Designing an antibody Fv against a Pseudomonas RNA polymerase sigma-70 region 4 domain-containing protein

Target sequence: MARQPITTLVRGERLTLREISDRYGIAYEAVRERYYRAKKRGEDLVKPSQKARQTKRLALALLEQEVPGVQVARALGCTPQVVSYYKVTYRN

Starting Fv, with VH and VL each numbered sequentially: VH: QVKLVQSGAEVKKPGASVKVSCKASGYKFSFFLMAWVRQAPGQGLEWIGEIIPLVGRPNYAQKFQGRATMTADTSTSTVYMELSSLRSEDTAVYYCARGGKYLRGYDVWGQGTTVTVSS VL: DIQMTQSPSSLSASVGDRVTITCQASQDVYKYLNWYQQKPGKAPKLLIYYASRLESGVPSRFSGSGSGTDYTFTISSLQPEDIATYYCQQDYGSAVTFGGGTKVEIK

All structures and binding outcomes here are computed predictions, and none is measured in an experiment.

Mutant 1. If the binder takes on VH Lys101Phe, it will likely engage the target less well than the baseline, meaning the best design so far (here, the starting Fv). Lys101, in CDR-H3, packs against target Glu66, whereas the mutant cannot be placed with confidence. A flexible, positive side chain plausibly suits this acidic neighbour better than a rigid ring does. Lysine stays.

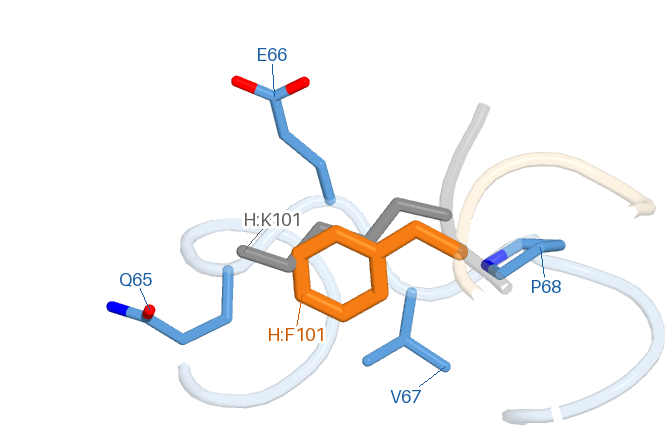
VH Lys101Phe near target Gln65, Glu66, Val67 and Pro68, with the old side chain gray, the new one orange and target residues blue. Throughout, dashed lines are the polar contacts of just the one model drawn; the text counts only contacts that most of the models share.

Mutant 2. The model estimates that VL Gly93Ser leaves binding about the same. This CDR-L3 position only grazes target Arg74, both as glycine and as serine. The added hydroxyl apparently finds no useful partner, and the baseline keeps glycine.

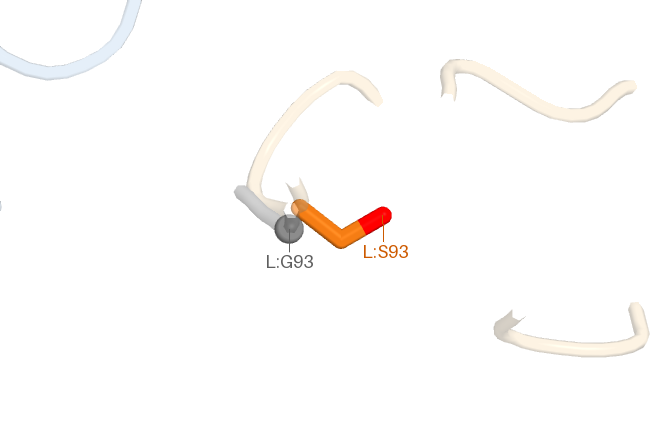
VL Gly93Ser, with no target residue close enough to draw.

Mutant 3. Following VH Ile52Leu, Asn59Tyr and Tyr102Ser, the complex shows impaired predicted binding. In CDR-H2 of the baseline, Ile52 rests on target Leu62 and Ala75, while Asn59 brushes target Arg74. Tyr102, in CDR-H3, lies against target Glu66, and their backbones share a hydrogen bond. The mutant has no reliable pose. Altered hydrophobic fit or the loss of the tyrosine ring could be responsible, but the three edits cannot be judged separately. None is kept.

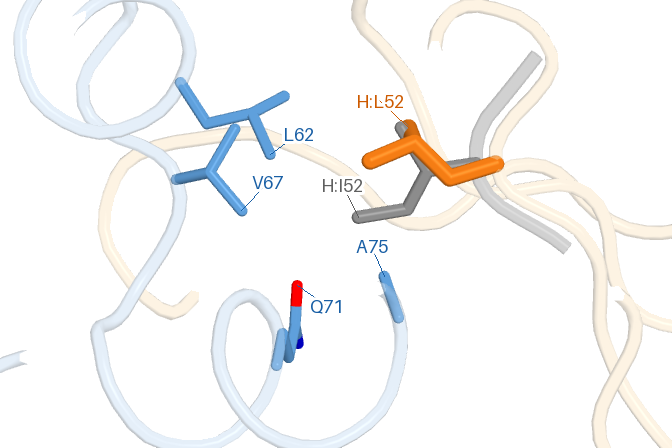
VH Ile52Leu among target Leu62, Val67, Gln71 and Ala75.

Mutant 4. The short version for VH Asp107Asn is likely better binding. Neither residue at this CDR-H3 position makes steady contact with the target, so contacts do not explain the gain. Removing a negative charge while keeping nearly the same shape might affect the loop's conformation or its longer-range electrostatics. Asn107 joins the baseline.

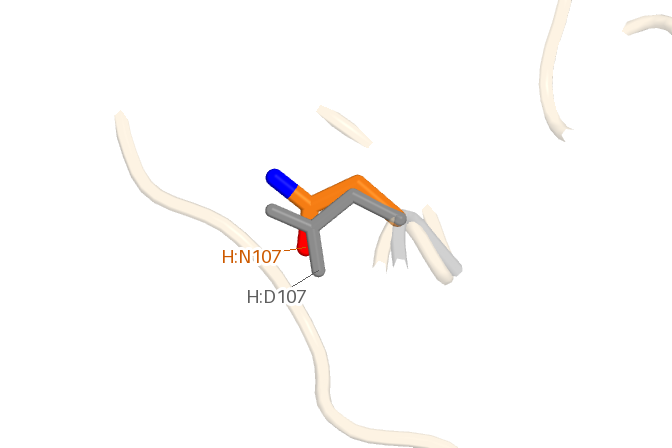
VH Asp107Asn, with no target residue within drawing range.

Mutant 5. VH Tyr102Lys, compared with the baseline, is predicted to enhance affinity. In the current baseline, the tyrosine packs against target Glu66 and hydrogen-bonds to it, in addition to the bond between their backbones. Lysine preserves the packing and the backbone bond, and replaces the other hydrogen bond with a salt bridge. Pairing a positive charge with this glutamate, which sits in a target loop, is the likely source of the gain. Lys102 is carried forward.

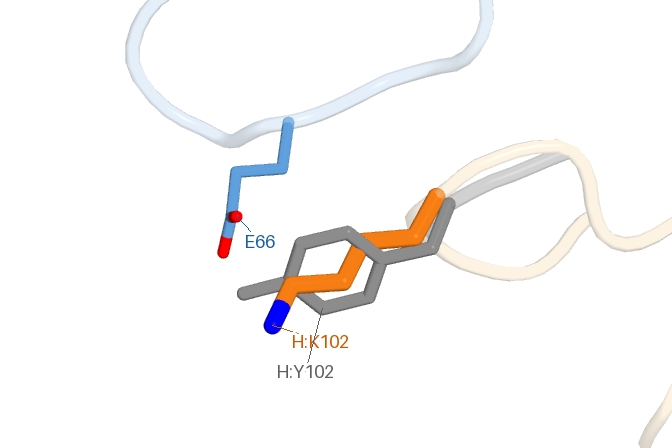
VH Tyr102Lys beside target Glu66.

Mutant 6. With VH Glu50Gln, the interface is likely far worse than that of the baseline. Glu50, in CDR-H2, forms a salt bridge with Arg74 on a target helix. Glutamine still lies against the arginine but offers only a hydrogen bond. Elsewhere, VL Asp91 gains a salt bridge to target Arg74 and a hydrogen bond to target Gln71, and the VL Gly93 backbone bonds to that same arginine. VL Tyr92 loses its hydrogen bond to target Gln81. Because glutamate and glutamine are so similar in shape, the large loss points to the missing charge, which the new contacts seem unable to replace. Glu50 remains.

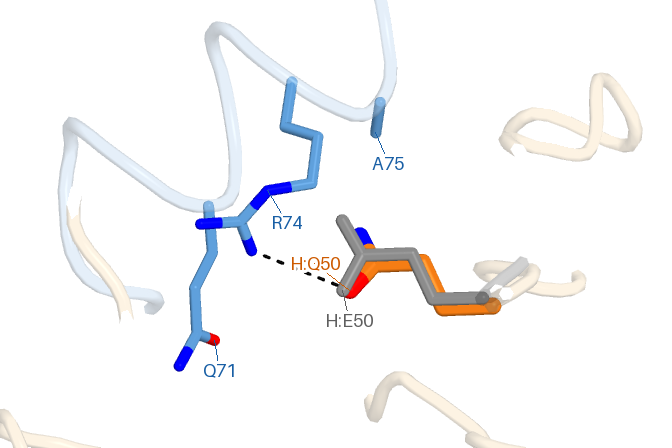
VH Glu50Gln with target Gln71, Arg74 and Ala75.

Mutant 7. If the binder takes on VH Lys28Asn, its engagement with the target will likely be impaired. Both side chains make only slight contact with target Gln65 from CDR-H1. The visible losses lie elsewhere: VH Phe31 comes off target Leu62, and the VH Arg104 backbone loses its hydrogen bond to target Gln71. Lysine's length or charge may help seat the binder indirectly. The baseline is unchanged.

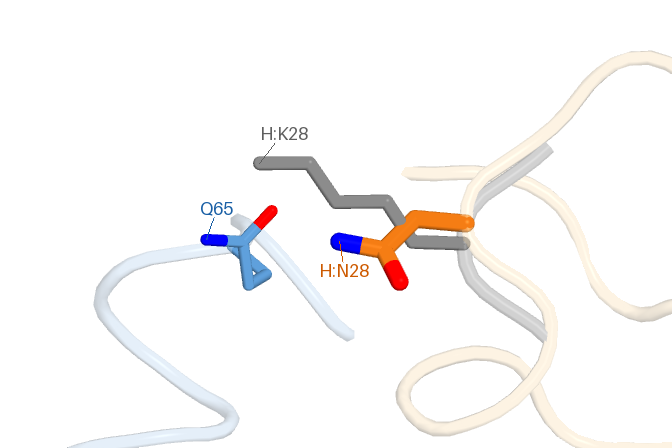
VH Lys28Asn near target Gln65.

Mutant 8. The model estimates that VH Lys101Gly, VH Lys102Tyr and VL Tyr92Asn together greatly diminish binding. In the baseline, both lysines lie against target Glu66, with Lys102 supplying the salt bridge. VL Tyr92, in CDR-L3, packs against target Pro80 and hydrogen-bonds to target Gln81. No dependable pose emerges for the mutant. Restoring VH Tyr102 undoes the edit from mutant 5 and probably contributes, but the shares of the other two edits are unknown. All three are dropped.

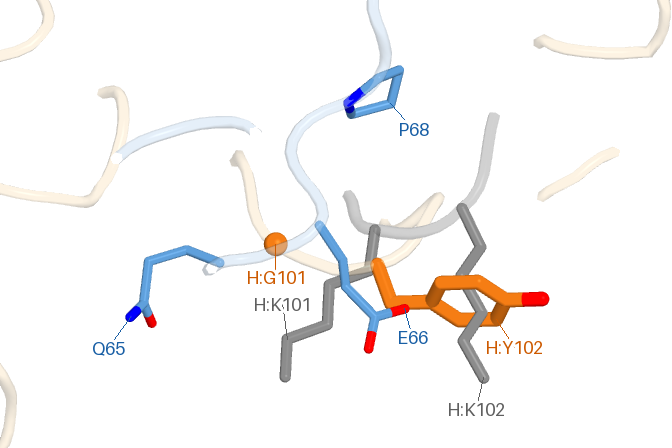
VH Lys102Tyr and Lys101Gly near target Gln65, Glu66 and Pro68.

Mutant 9. Following VH Gly100His, the complex shows much weaker predicted binding. Gly100, in CDR-H3, lightly touches target Pro68 and Gln71. Histidine has no steady target contact, and the hydrogen bond from the VH Arg104 backbone to target Gln71 disappears. Glycine allows tight spacing and backbone angles that other residues find difficult, so a ring here may reshape the loop. Glycine is retained.

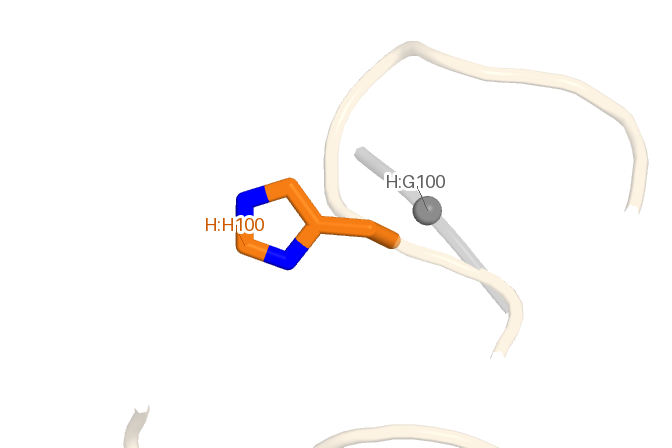
VH Gly100His, with no target residue near enough to show.

Mutant 10. The short version for VH Met34Leu is likely no real change in binding. This CDR-H1 position has no lasting contact with the target before or after the edit. Exchanging similarly sized hydrophobic side chains presumably leaves the binding surface intact. The baseline keeps methionine.

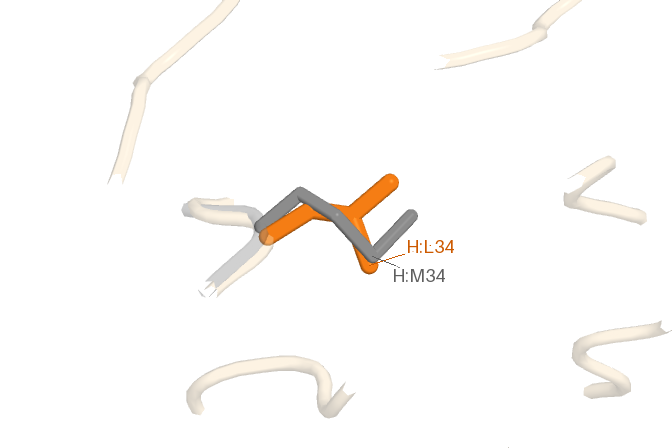
VH Met34Leu, with no target residue close enough to appear.

Mutant 11. VH Lys28Tyr, compared with the baseline, is predicted to reduce affinity. Tyrosine, like lysine, only skims target Gln65. Across the interface, VL Tyr92 gains packing against target Val70 but loses its hydrogen bond to target Gln81. A small amide and a large aromatic have now both fallen short at VH position 28. This suggests that lysine's charge or flexibility matters, although the local contacts do not show how. Lys28 stays.

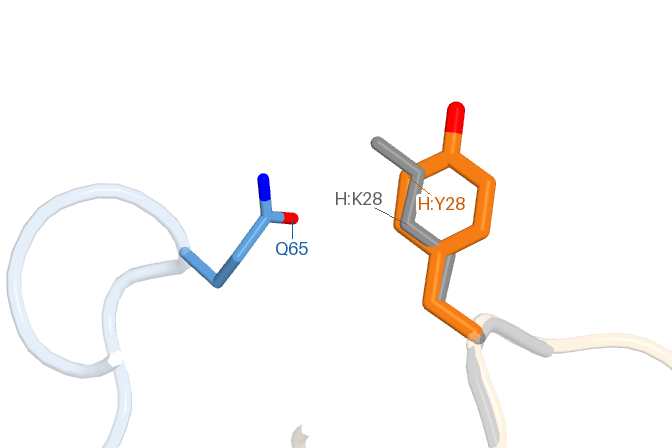
VH Lys28Tyr beside target Gln65.

Mutant 12. With VH Val55Trp, Arg57Trp and Gly100Trp, the interface is likely far worse than that of the baseline. In CDR-H2, Val55 fits against target Ala75 and Leu76, and Arg57 hydrogen-bonds to the backbone of target Arg74 and Ala75. Gly100 sits close to target Pro68 and Gln71. With three tryptophans, the model cannot settle on a pose. Crowding is a reasonable guess and agrees with the histidine result at VH position 100, but no single edit can be blamed. The set is discarded.

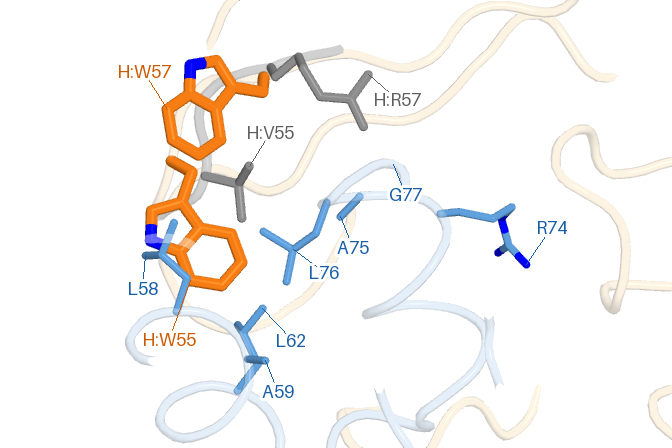
VH Val55Trp and Arg57Trp, laid onto the earlier design's pose, with target Leu58, Ala59, Leu62, Arg74, Ala75, Leu76 and Gly77.

Mutant 13. If the binder takes on VH Asn59Glu, VH Lys101Tyr and VL Tyr32Met, its engagement will likely be severely impaired. In the baseline, VH Asn59 grazes target Arg74, VH Lys101 rests on target Glu66, and VL Tyr32, in CDR-L1, covers target Val70. The mutant's placement is too uncertain to read contacts from. An aromatic at VH position 101 recalls mutant 1, though either accompanying edit could also do harm. None enters the baseline.

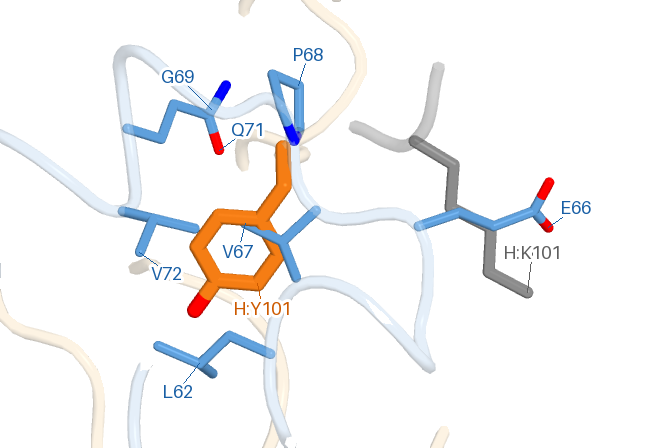
VH Lys101Tyr, overlaid on the earlier design's pose, with target Leu62, Glu66, Val67, Pro68, Gly69, Gln71 and Val72.

Mutant 14. The model estimates that VH Leu33His sharply diminishes binding. Leu33, in CDR-H1, packs against target Gln71, while the histidine mutant yields no trustworthy pose. A rigid, polar ring may fit poorly in the space that leucine occupies, or may lack partners for its nitrogens. The edit is not adopted.

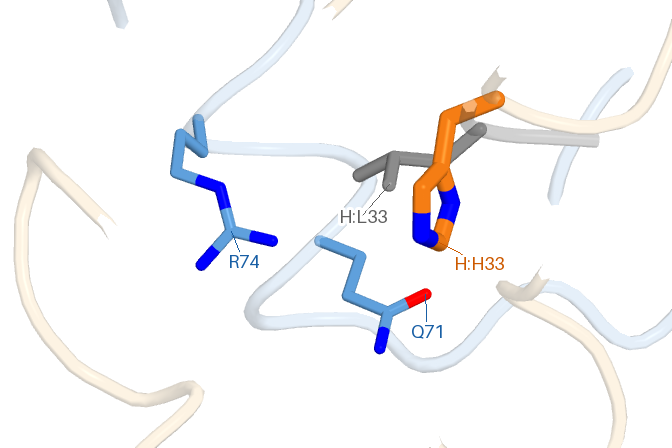
VH Leu33His near target Gln71 and Arg74.

Mutant 15. Following VL Ser94Ala, the complex shows essentially unchanged predicted binding. Either residue makes only marginal contact with target Arg74 from CDR-L3, so the serine hydroxyl appears to contribute little. The baseline keeps serine.

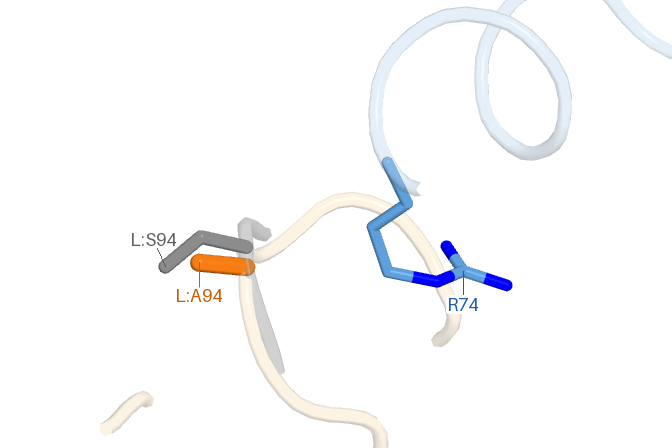
VL Ser94Ala beside target Arg74.

Mutant 16. The short version for VH Phe31Val is likely far worse binding. From CDR-H1, the phenylalanine spans Ala61, Leu62 and Gln65 on a target helix, whereas valine reaches only the latter two. Packing is also lost between VH Phe32 and target Val67, and between VL Tyr92 and target Pro80. The VH Arg104 backbone lets go of target Gln71. VH Lys101 gains packing and hydrogen bonds with target Gln65, apparently without compensating. These scattered changes suggest that the broad ring helps position the whole Fv. Phe31 is kept.

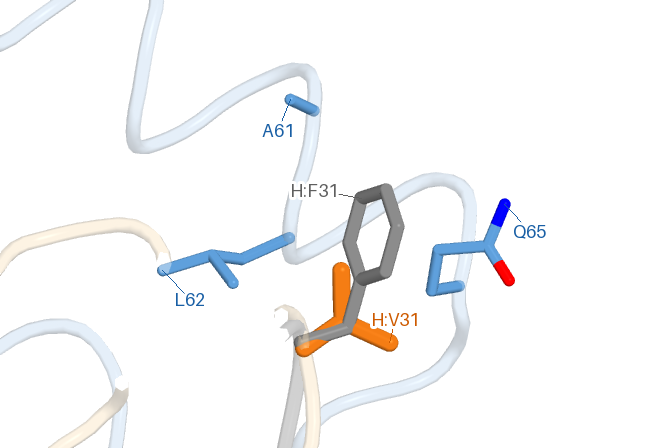
VH Phe31Val against target Ala61, Leu62 and Gln65.

Mutant 17. The combination of VH Leu33Ala, VH Leu103Asp and VL Ala95Ser is predicted to enhance affinity over the baseline. VH Ala33 only brushes target Gln71, where leucine packs against it. VH position 103, in CDR-H3, still grazes target Pro68, and VL position 95, in CDR-L3, still grazes target Arg74. Nearby, VL Asp91 gains a hydrogen bond to target Gln71 and a salt bridge to target Arg74, which also bonds to the VL Gly93 backbone. VH Phe31 stops packing against target Ala61, and VH Glu50 against target Arg74. The same new bonds appear in mutant 6, but here the Glu50 salt bridge survives, so the arginine has an acidic partner on each chain. That arrangement may explain the gain, although no single edit can be credited. All three are carried forward.

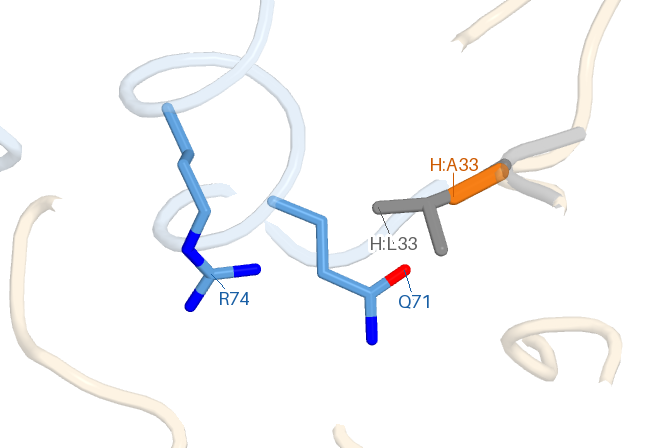
VH Leu33Ala near target Gln71 and Arg74.

The best design overall is mutant 17, which carries VH Leu33Ala, Tyr102Lys, Leu103Asp and Asp107Asn together with VL Ala95Ser. It is predicted to bind far better than the starting Fv, and its modelled interface is moderately confident.

Final sequence: VH: QVKLVQSGAEVKKPGASVKVSCKASGYKFSFFAMAWVRQAPGQGLEWIGEIIPLVGRPNYAQKFQGRATMTADTSTSTVYMELSSLRSEDTAVYYCARGGKKDRGYNVWGQGTTVTVSS VL: DIQMTQSPSSLSASVGDRVTITCQASQDVYKYLNWYQQKPGKAPKLLIYYASRLESGVPSRFSGSGSGTDYTFTISSLQPEDIATYYCQQDYGSSVTFGGGTKVEIK

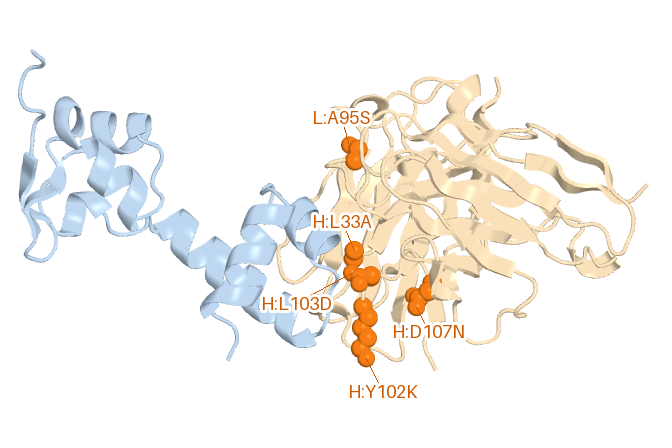
The whole final complex, with the target pale blue, the binder pale orange and side chains that differ from the start as orange spheres.

For this target, the predictions favor complementary charges at two sites. Target Arg74 is best served by an acid at VH position 50. In the final design it also meets VL Asp91 and the VL Gly93 backbone, with VH Trp47 and VL Val96 packed against it. Target Glu66 favors lysine at VH position 102 for a salt bridge, with VH Lys101 alongside.

Around these charges, the predictions favor close hydrophobic packing. VH position 31 calls for a broad side chain such as phenylalanine over target Leu62 and Gln65. The aliphatic VH Ile52, Leu54 and Val55 cover target Leu58, Leu62, Ala75 and Leu76, while VH Phe32, VL Tyr32 and VL Tyr92 meet target Val67, Val70 and Pro80, respectively. None of these supporting residues is tested alone. The models also prefer lysine at VH position 28, which ends up hydrogen-bonded to target Gln65, and asparagine over aspartate at VH position 107.

The predictions argue against neutralizing VH Glu50, shrinking VH Phe31, or placing rings at VH positions 33, 100 and 101. The conservative edits at VH position 34 and VL positions 93 and 94 are expected to be tolerated but to add little.